# Substitutions in a nanobody against an SCP-2 sterol transfer family protein

The target is an SCP-2 sterol transfer family protein from a Gammaproteobacteria bacterium.

Target sequence: MGFKFLSDEWFAEVDKIREEAGDLEIPEQLADLKLNLVITEAPQGDAQMLMNGGNIEKGNDPDCATTLTVPYDLAKKLFIDGDNQAAMQGFMSGQIKVDGDMSKLMSMQTVQPSDKQQELQEKIRSMTEA

Starting nanobody, numbered sequentially rather than by an antibody scheme: QVQLQESGGGLVQAGGSLRLSCAASGTLAKDNVMGWYRQAPGKERELVAGITSGGTTRYADSVKGRFTISRDNAKNTVYLQMNSLKPEDTAVYYCAVIDFPRLPGFRMLFYWGQGTQVTVSS

Modelled complex:
């Protein structure tokens, strides 16, 4: 099984995996990009996260120009399951809300993560409860 | 990798019509959205209309009933028919493709055209 997405135990396991990974070789173009994430309707309440250089951290950065708001079930499909159909449907239905500077989101989305970042994402996916 | 070429912008009187088109070159993922965003001076870029490869559409509330989006999948070309134009529709219109590739993690890859000016005179 695994850890429930966004539970305290899940975040603790993410921290362990991130620490063990060491240098992620983050692409230069991605390293300075930040995106606030707000996940609504989570079982434990709304969650605030920061995508920083392509990595997910707990909490929002008040200086970040862009916030992406996504409901819990959709966020799990997007960030854990990699469900492209759900991403497109969520975008088309308005469930994925973008507030602030759209250009920051565009910049982040055009950069491919390193091989090490992809390995980290896979470890997180494999330990996350389906 | 994906290049976008818009056409059809220009100056038009209020109440008039314009038709924008945009051809995408390069390889698109199977699941994609083609659409149009617009940006007026001093405002953020906003979605006007989008259409999936399967034909599902979305419109901004401000253009519903006046604008119609369509696409030709064989040509990877998206069209925006703009009727009953208002001065408030004046903006640079950007063609967009949003690709949803089958890669680990969340990916929405945005490709943008250079933009075409639409000016609606009163």
């Amino acid at each position: 099984m695994g850890f429930k997405f966004l539970s305290d135990e899940w975040f603790a396991e993410v921290d362990k995996i991130r620490e063990e990974a060491g240098d992620l070789e983050i692409p230069e173009q991605l390293a300075d990009l930040k995106l606030n994430l707000v996940i609504t309707e989570a079982p434990q309440g709304d969650a605030q996260m920061l995508m920083n250089g392509g990595n997910i951290e707990k909490g929002n950065d008040p200086d970040c120009a862009t916030t992406l708001t996504v409901p819990y079930d959709l966020a799990k499909k997007l960030f854990i399951d990699g469900d492209n159909q759900a991403a497109m449907q969520g975008f088309m239905s308005g469930q994925i809300k973008v507030d602030g500077d759209m250009s920051k989101l565009m910049s982040m989305q055009t950069v491919q993560p390193s091989d090490k970042q992809q390995e980290l994402q896979e470890k997180i996916r494999s330990m996350t409860e389906a | 990798q994906v290049q976008l070429q818009e056409s059809g912008g220009g100056l038009v009187q209020a109440g008039g019509s314009l038709r924008l088109s945009c051809a995408a070159s390069g390889t698109l993922a199977k699941d994609n959205v083609m659409g149009w965003y617009r940006q007026a001076p001093g405002k953020e870029r906003e979605l006007v209309a989008g259409i999936t490869s399967g034909g599902t559409t979305r419109y901004a509330d401000s253009v519903k009933g006046r604008f119609t989006i369509s696409r030709d999948n064989a040509k990877n070309t998206v069209y925006l028919q703009m009727n009953s134009l208002k001065p408030e529709d004046t903006a640079v219109y950007y063609c967009a493709v949003i690709d949803f590739p089958r890669l680990p993690g969340f990916r929405m890859l945005f490709y943008w055209g250079q933009g075409t000016q639409v000016t609606v005179s009163s």

Every structure and every effect on binding here is a computed estimate, presumably a sensible one, and none is measured.

## Variant 1: R102->S + F110->T

With R102->S + F110->T installed, the binder is predicted to be about equivalent to the starting design, which remains the template, meaning the best design so far. Both positions lie in the binder's third binding loop, CDR3. F110 rests against target M102 and M106, whereas threonine only grazes M106. At binder position 102, arginine and serine both merely brush the target. The contacts do not explain why the lost packing costs so little.

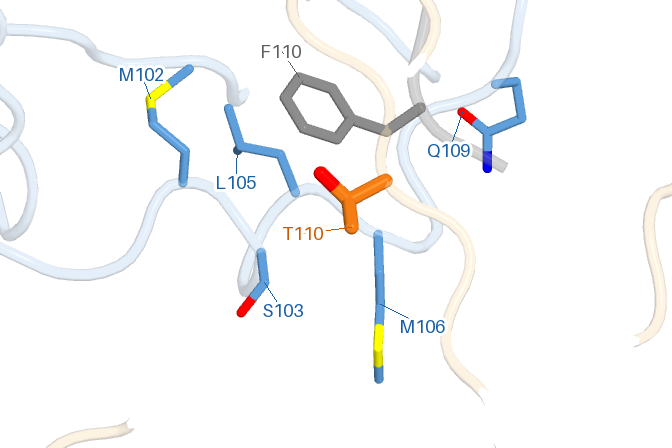
F110->T near target M102 and M106, with the old side chain gray, the new one orange and target residues blue. These views use one predicted model apiece and draw its polar contacts as dashes; some don't hold up in repeat predictions, and the text doesn't count them.

## Variant 2: I98->F + R102->Y

With I98->F + R102->Y in place, the binder is expected to fall far short of the template. In the template's CDR3, I98 sits against target F91, and R102 skims target N84. The variant cannot be placed reliably on the target, so its contacts are unknown. A ring at position 98 may crowd target F91, though the tyrosine could also be responsible.

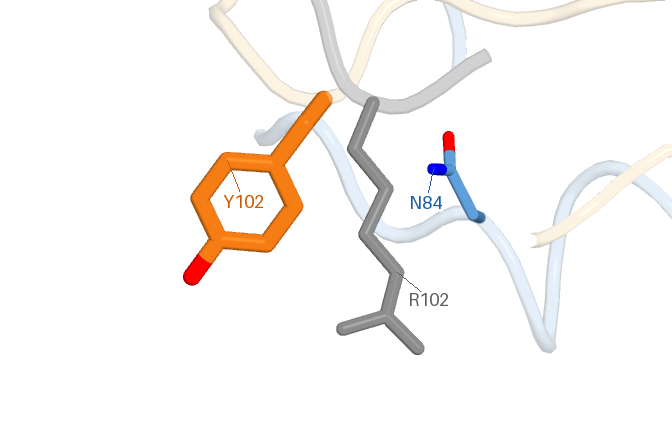
R102->Y beside target N84.

## Variant 3: T57->M + F100->L + L109->D

When you put T57->M + F100->L + L109->D into the binder, predicted affinity falls sharply. In the template, binder F100 lies against target N84, A87 and M88, binder L109 meets target Q109, and T57 in CDR2 grazes target M92. No dependable pose emerges for the variant. Losing the broad aromatic face and replacing a packed leucine with a charge are both plausible costs.

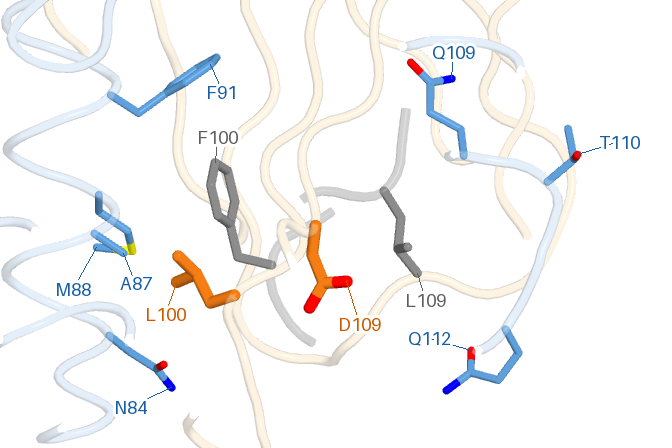
F100->L and L109->D, with target N84, A87, M88 and Q109.

## Variant 4: D31->Y + G105->P

For the binder carrying D31->Y + G105->P, modelled association is favored over the template's, and this variant becomes the new template. In CDR1, D31 contacts target M88, while tyrosine extends across target N84, Q85 and M88. Its ring plausibly suits this helical patch of amides and methionine.

In CDR3, proline settles against target Q121, which glycine only brushes, and it may also stiffen the loop. Binder F100 gains packing with target F91 too. Since the substitutions arrive together, neither can take sole credit.

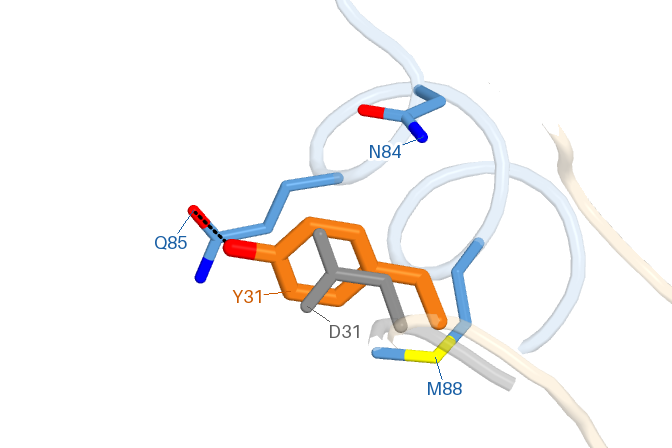
D31->Y beside target N84, Q85 and M88.

## Variant 5: Y31->D + M108->R

The Y31->D + M108->R variant's predicted affinity appears far lower than the template's, and its placement is uncertain. Reverting position 31 removes the ring that covers target N84, Q85 and M88. Binder M108, in CDR3, rests on target I96 in the template and makes a backbone hydrogen bond to target Q109. A charged arginine probably fits poorly beside that nonpolar isoleucine.

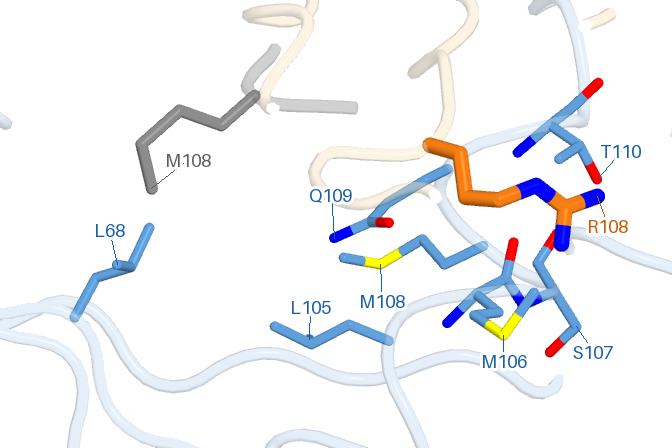
Binder M108->R near target L68, L105 and Q109, with the variant laid onto the template's pose.

## Variant 6: T52->V + L103->F + R107->L

Against the template, the T52->V + L103->F + R107->L variant wins on predicted affinity, and all three substitutions are carried forward. In CDR2, valine keeps threonine's contacts with target M88 and M92 while exchanging a hydroxyl for a methyl group. In CDR3, F103 reaches target P113, where leucine has no stable partner. L107 trades arginine's hydrogen bond to the backbone of target V111 for packing against target L33.

The binder also shifts, bringing its P104 against target M51. Taken together, this suggests that added nonpolar contact can outweigh a lost hydrogen bond.

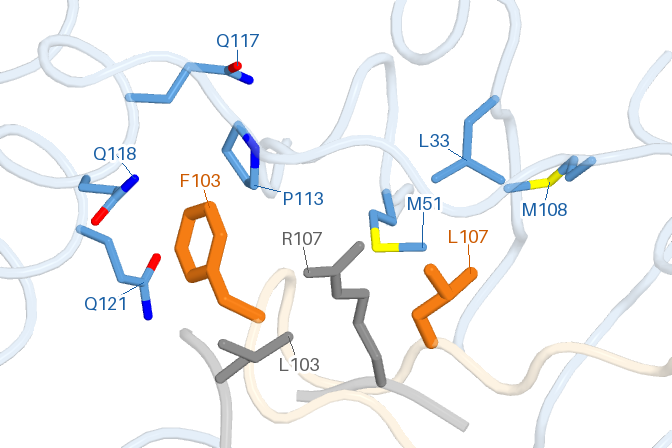
R107->L and L103->F, with target L33, M51 and P113.

## Variant 7: T56->L + D99->Q + R102->N

With T56->L + D99->Q + R102->N installed, the design is predicted to be a superior binder, and it takes over as the template. In CDR2, leucine turns a glancing touch on target M92 into packing, as suits a longer nonpolar side chain. In CDR3, N102 nestles against target N84, which arginine only skims. Binder position 99 has no lasting contact before or after, so any effect of removing its charge is probably indirect. Binder F103 also picks up target Q112.

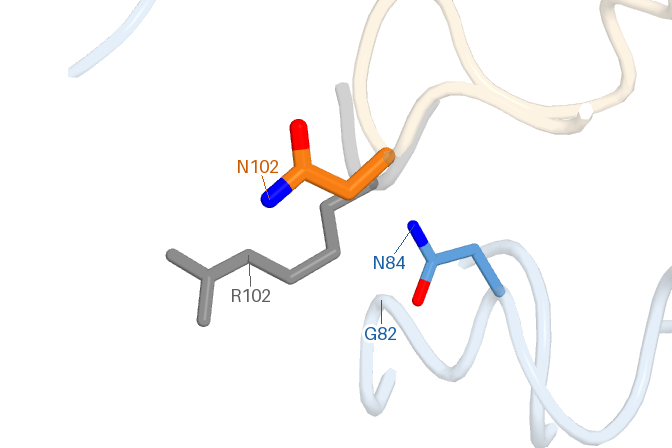
R102->N beside target G82 and N84.

## Variant 8: F110->D + Y111->V

With F110->D + Y111->V in place, the binder is predicted to underperform the template by a wide margin. At the end of CDR3, F110 covers target M102, and Y111 covers target M106 and M108. Neither replacement holds a contact, the binder moves, and its framework Y37 leaves target M102. A short acid and a small branched side chain seem poor substitutes for rings on this methionine-rich patch.

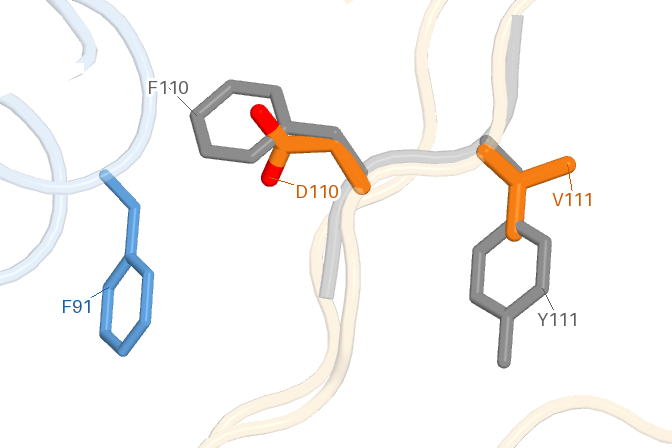
F110->D and Y111->V, with target F91 drawn and the template laid onto the variant's pose.

## Variant 9: I51->F + F103->W + P104->W

When you put I51->F + F103->W + P104->W into the binder, computed affinity drops steeply, and no convincing pose remains. In the template, binder F103 fits against target L30, Q112 and P113, and binder P104 against target L30, M51 and G54. Adjacent tryptophans may be too bulky here, and losing proline may loosen the loop. I51 in CDR2 hardly reaches target M92, so a ring there might instead disturb the nanobody's own packing.

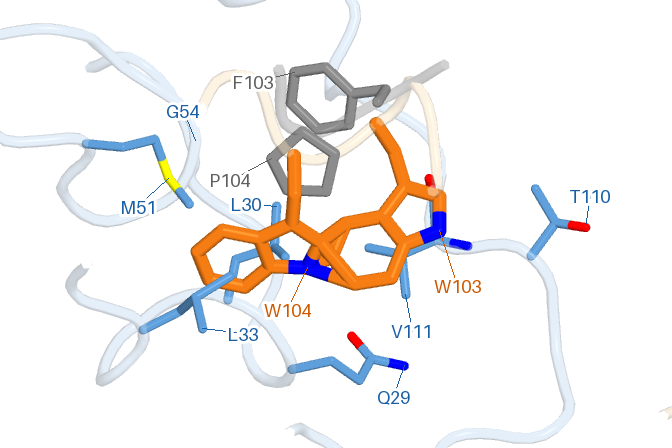
F103->W and P104->W near target L30, M51 and G54, with the variant laid onto the template's pose.

## Variant 10: R58->F + P101->D + M108->I

For the binder carrying R58->F + P101->D + M108->I, predicted association is strongly disfavored relative to the template. R58 in CDR2 donates a hydrogen bond to the backbone of target F91, which phenylalanine's side chain cannot do. In the template, binder M108 also leans on target F91, while binder P101 grazes target N84. Without a trustworthy pose for the variant, the missing donor is only one candidate explanation.

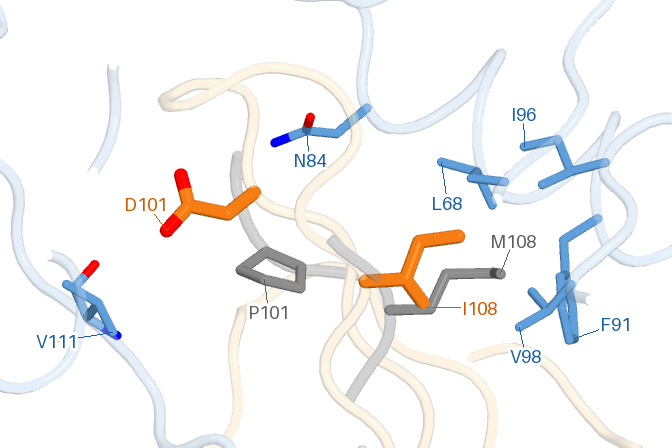
Binder M108->I and P101->D, with target N84, F91 and I96.

## Variant 11: V33->F + R58->I + P105->I

Compared with the template's, the modelled affinity of the V33->F + R58->I + P105->I variant seems much lower. V33 in CDR1 sits against target F91 and M92, where a ring may not fit. Isoleucine at 58 gives up arginine's hydrogen bond, and at 105 it replaces a proline now resting on target F79. The variant's pose is too uncertain to separate these possibilities.

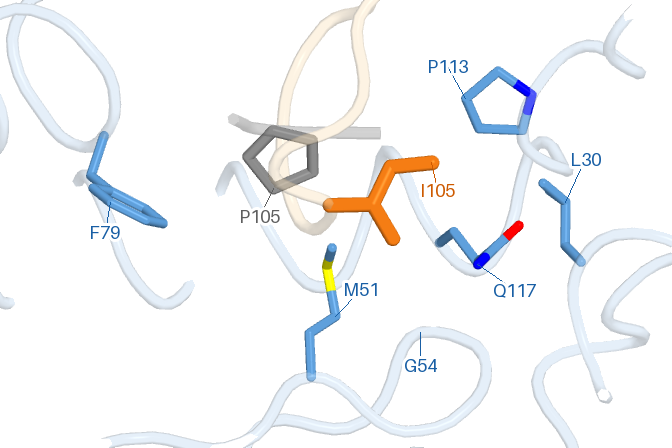
P105->I among target L30, M51, F79 and P113.

## Variant 12: P101->Q + P105->N + L109->D

Against the template, the P101->Q + P105->N + L109->D variant loses on predicted affinity. Binder positions 101 and 109 make only glancing contacts before and after. N105 gives up proline's packing on target F79 and just brushes target P113, while binder F103 comes away from target L30, Q112 and P113. The prolines may therefore help hold CDR3 in a shape that presents neighboring side chains.

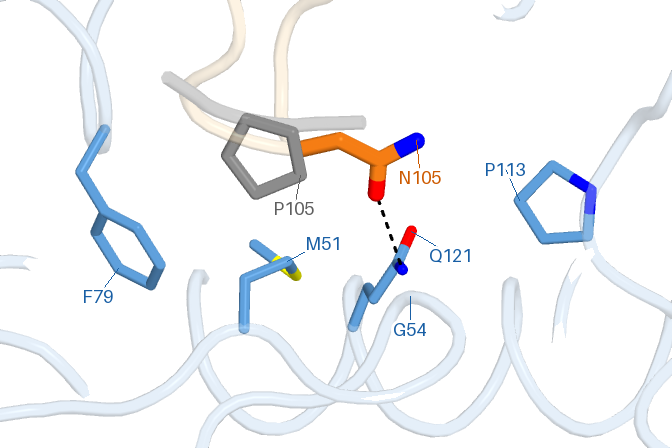
P105->N near target F79 and P113.

## Variant 13: L56->I + N102->S + Y111->Q

With L56->I + N102->S + Y111->Q installed, the design is expected to be a far inferior binder. Packing fades to a light touch between binder position 56 and target M92, and between binder position 102 and target N84. Q111 loses tyrosine's hold on target M106 and M108 and only skims S107. The losses probably add up, and even swapping leucine for its isomer appears able to loosen a contact.

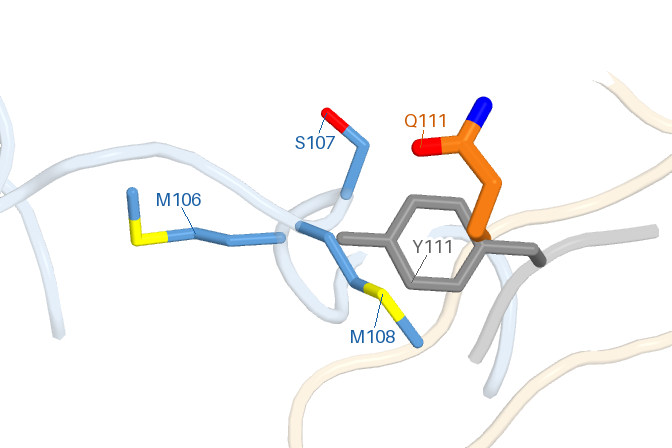
Y111->Q beside target M106, S107 and M108.

## Variant 14: F106->M + L109->E + Y111->V

With F106->M + L109->E + Y111->V in place, the binder is predicted to underperform the template. F106 in CDR3 occupies a hydrophobic pocket formed by target L37, M49, I56, A75, L78 and F79. Methionine lies against target L30 and M108 instead. Binder E109 gains packing on target S107 and M108, while V111 meets target Q109 in place of tyrosine's methionine partners. These new contacts apparently do not repay the loss of the aromatic ones.

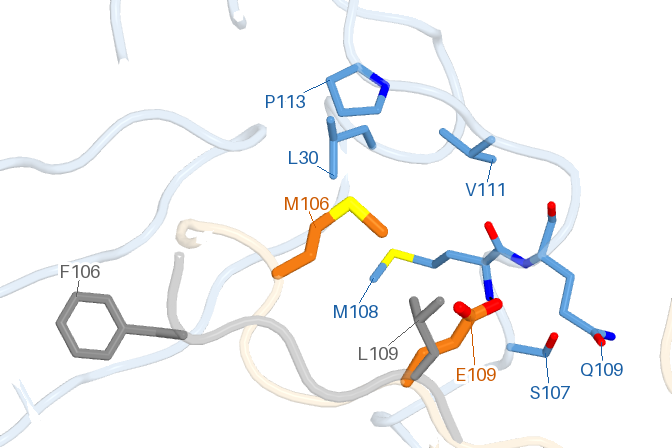
F106->M and L109->E near target L30, S107 and M108, with the template laid onto the variant's pose.

## Variant 15: N32->Y + F100->L + N102->Q

When you put N32->Y + F100->L + N102->Q into the binder, expected affinity falls a long way. L100 touches target N84 and M88, but lacks phenylalanine's packing on target A87 and F91 and its backbone hydrogen bond to N84. Binder Q102 loses hold of target N84, and position 32 in CDR1 only grazes target M88 either way. As in variant 3, the ring at 100 looks valuable, although it is never changed alone.

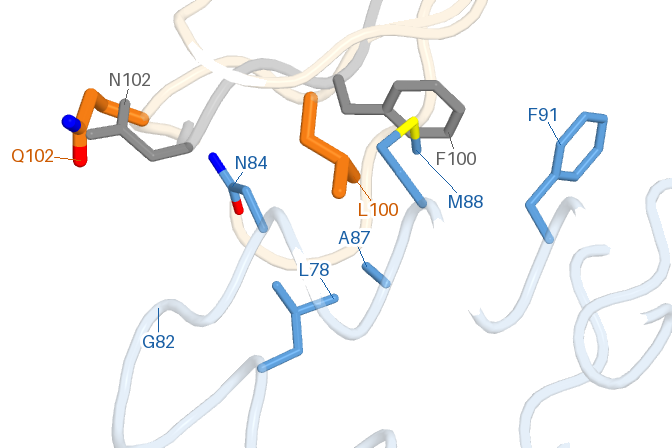
F100->L and N102->Q, with target N84, A87, M88 and F91.

## Variant 16: V33->H + L56->F + R58->K

For the binder carrying V33->H + L56->F + R58->K, computed association is heavily disfavored relative to the template. H33 keeps target M92 but exchanges F91 for M88, and K58 hydrogen bonds to the target backbone at M92 instead of F91. F56 still rests on target M92. Binder Y31 loses target N84 and M88, and binder Y37 loses target M102, suggesting that local rearrangements unsettle the wider interface.

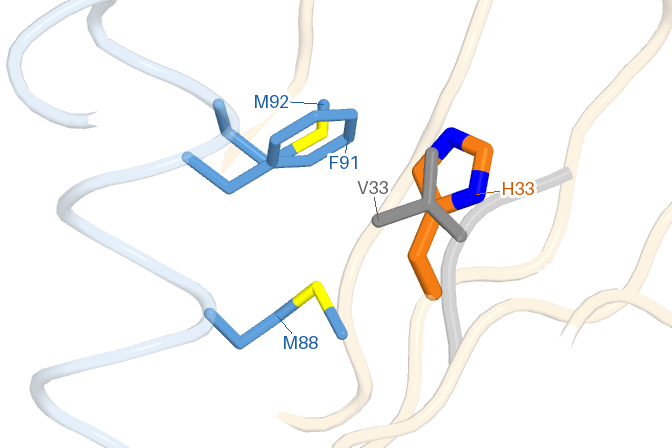
V33->H beside target M88, F91 and M92.

## Variant 17: V33->T + I51->E + N102->Y

The V33->T + I51->E + N102->Y variant's predicted affinity looks far lower than the template's, with no reliable pose. Threonine brings a hydroxyl to a site facing nonpolar target F91 and M92, glutamate adds charge at a position usually buried in nanobodies, and tyrosine may crowd target N84. Any of these could contribute.

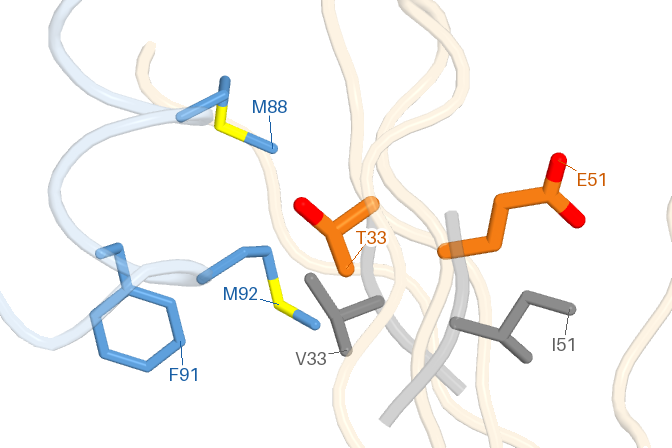
V33->T and I51->E, with target M88, F91 and M92.

## The final design

The best design is variant 7, predicted to bind far better than the start, with a confidently modelled interface. It carries D31->Y + T52->V + T56->L + D99->Q + R102->N + L103->F + G105->P + R107->L.

Final sequence: QVQLQESGGGLVQAGGSLRLSCAASGTLAKYNVMGWYRQAPGKERELVAGIVSGGLTRYADSVKGRFTISRDNAKNTVYLQMNSLKPEDTAVYYCAVIQFPNFPPFLMLFYWGQGTQVTVSS

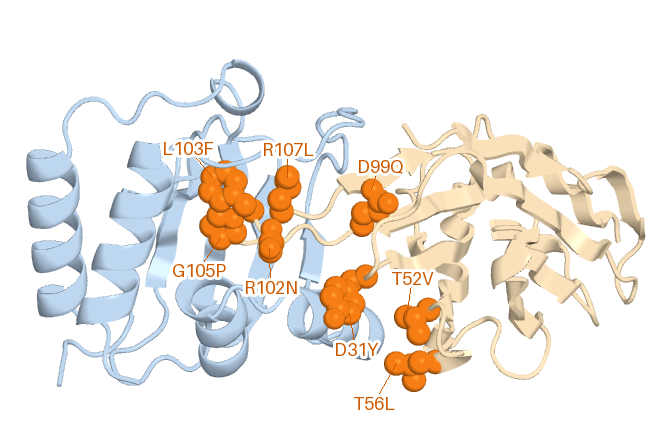
The final complex, with the target pale blue, the binder pale orange and side chains that differ from the start as orange spheres.

## What this target wants from a binder

The predictions favor a largely hydrophobic CDR3. Binder F106 fills the pocket around target L37, L78 and F79, F100 covers target A87, M88 and F91, F103 lies by target L30 and P113, and L107 meets target L33. Prolines at 104 and 105 add packing and probably shape the loop. The rings of binder Y37, F110, Y111 and W112 cover the patch formed by target M102, M106 and M108.

Along the target helix from N84 to M92, the favored binder has tyrosine at 31, a compact amide at 102, valines at 33 and 52, and leucine at 56. Its I98 and M108 supply nonpolar contact with target F91, and R58 donates a hydrogen bond to that residue's backbone.

The predictions disfavor variants that remove the rings at binder positions 100, 106 or 111, replace the CDR3 prolines or R58, or put charge at 108 to 110. They also disfavor those adding bulky aromatics at 33, 98, 102 or 104. Because every variant combines substitutions, these preferences for individual positions remain inferences.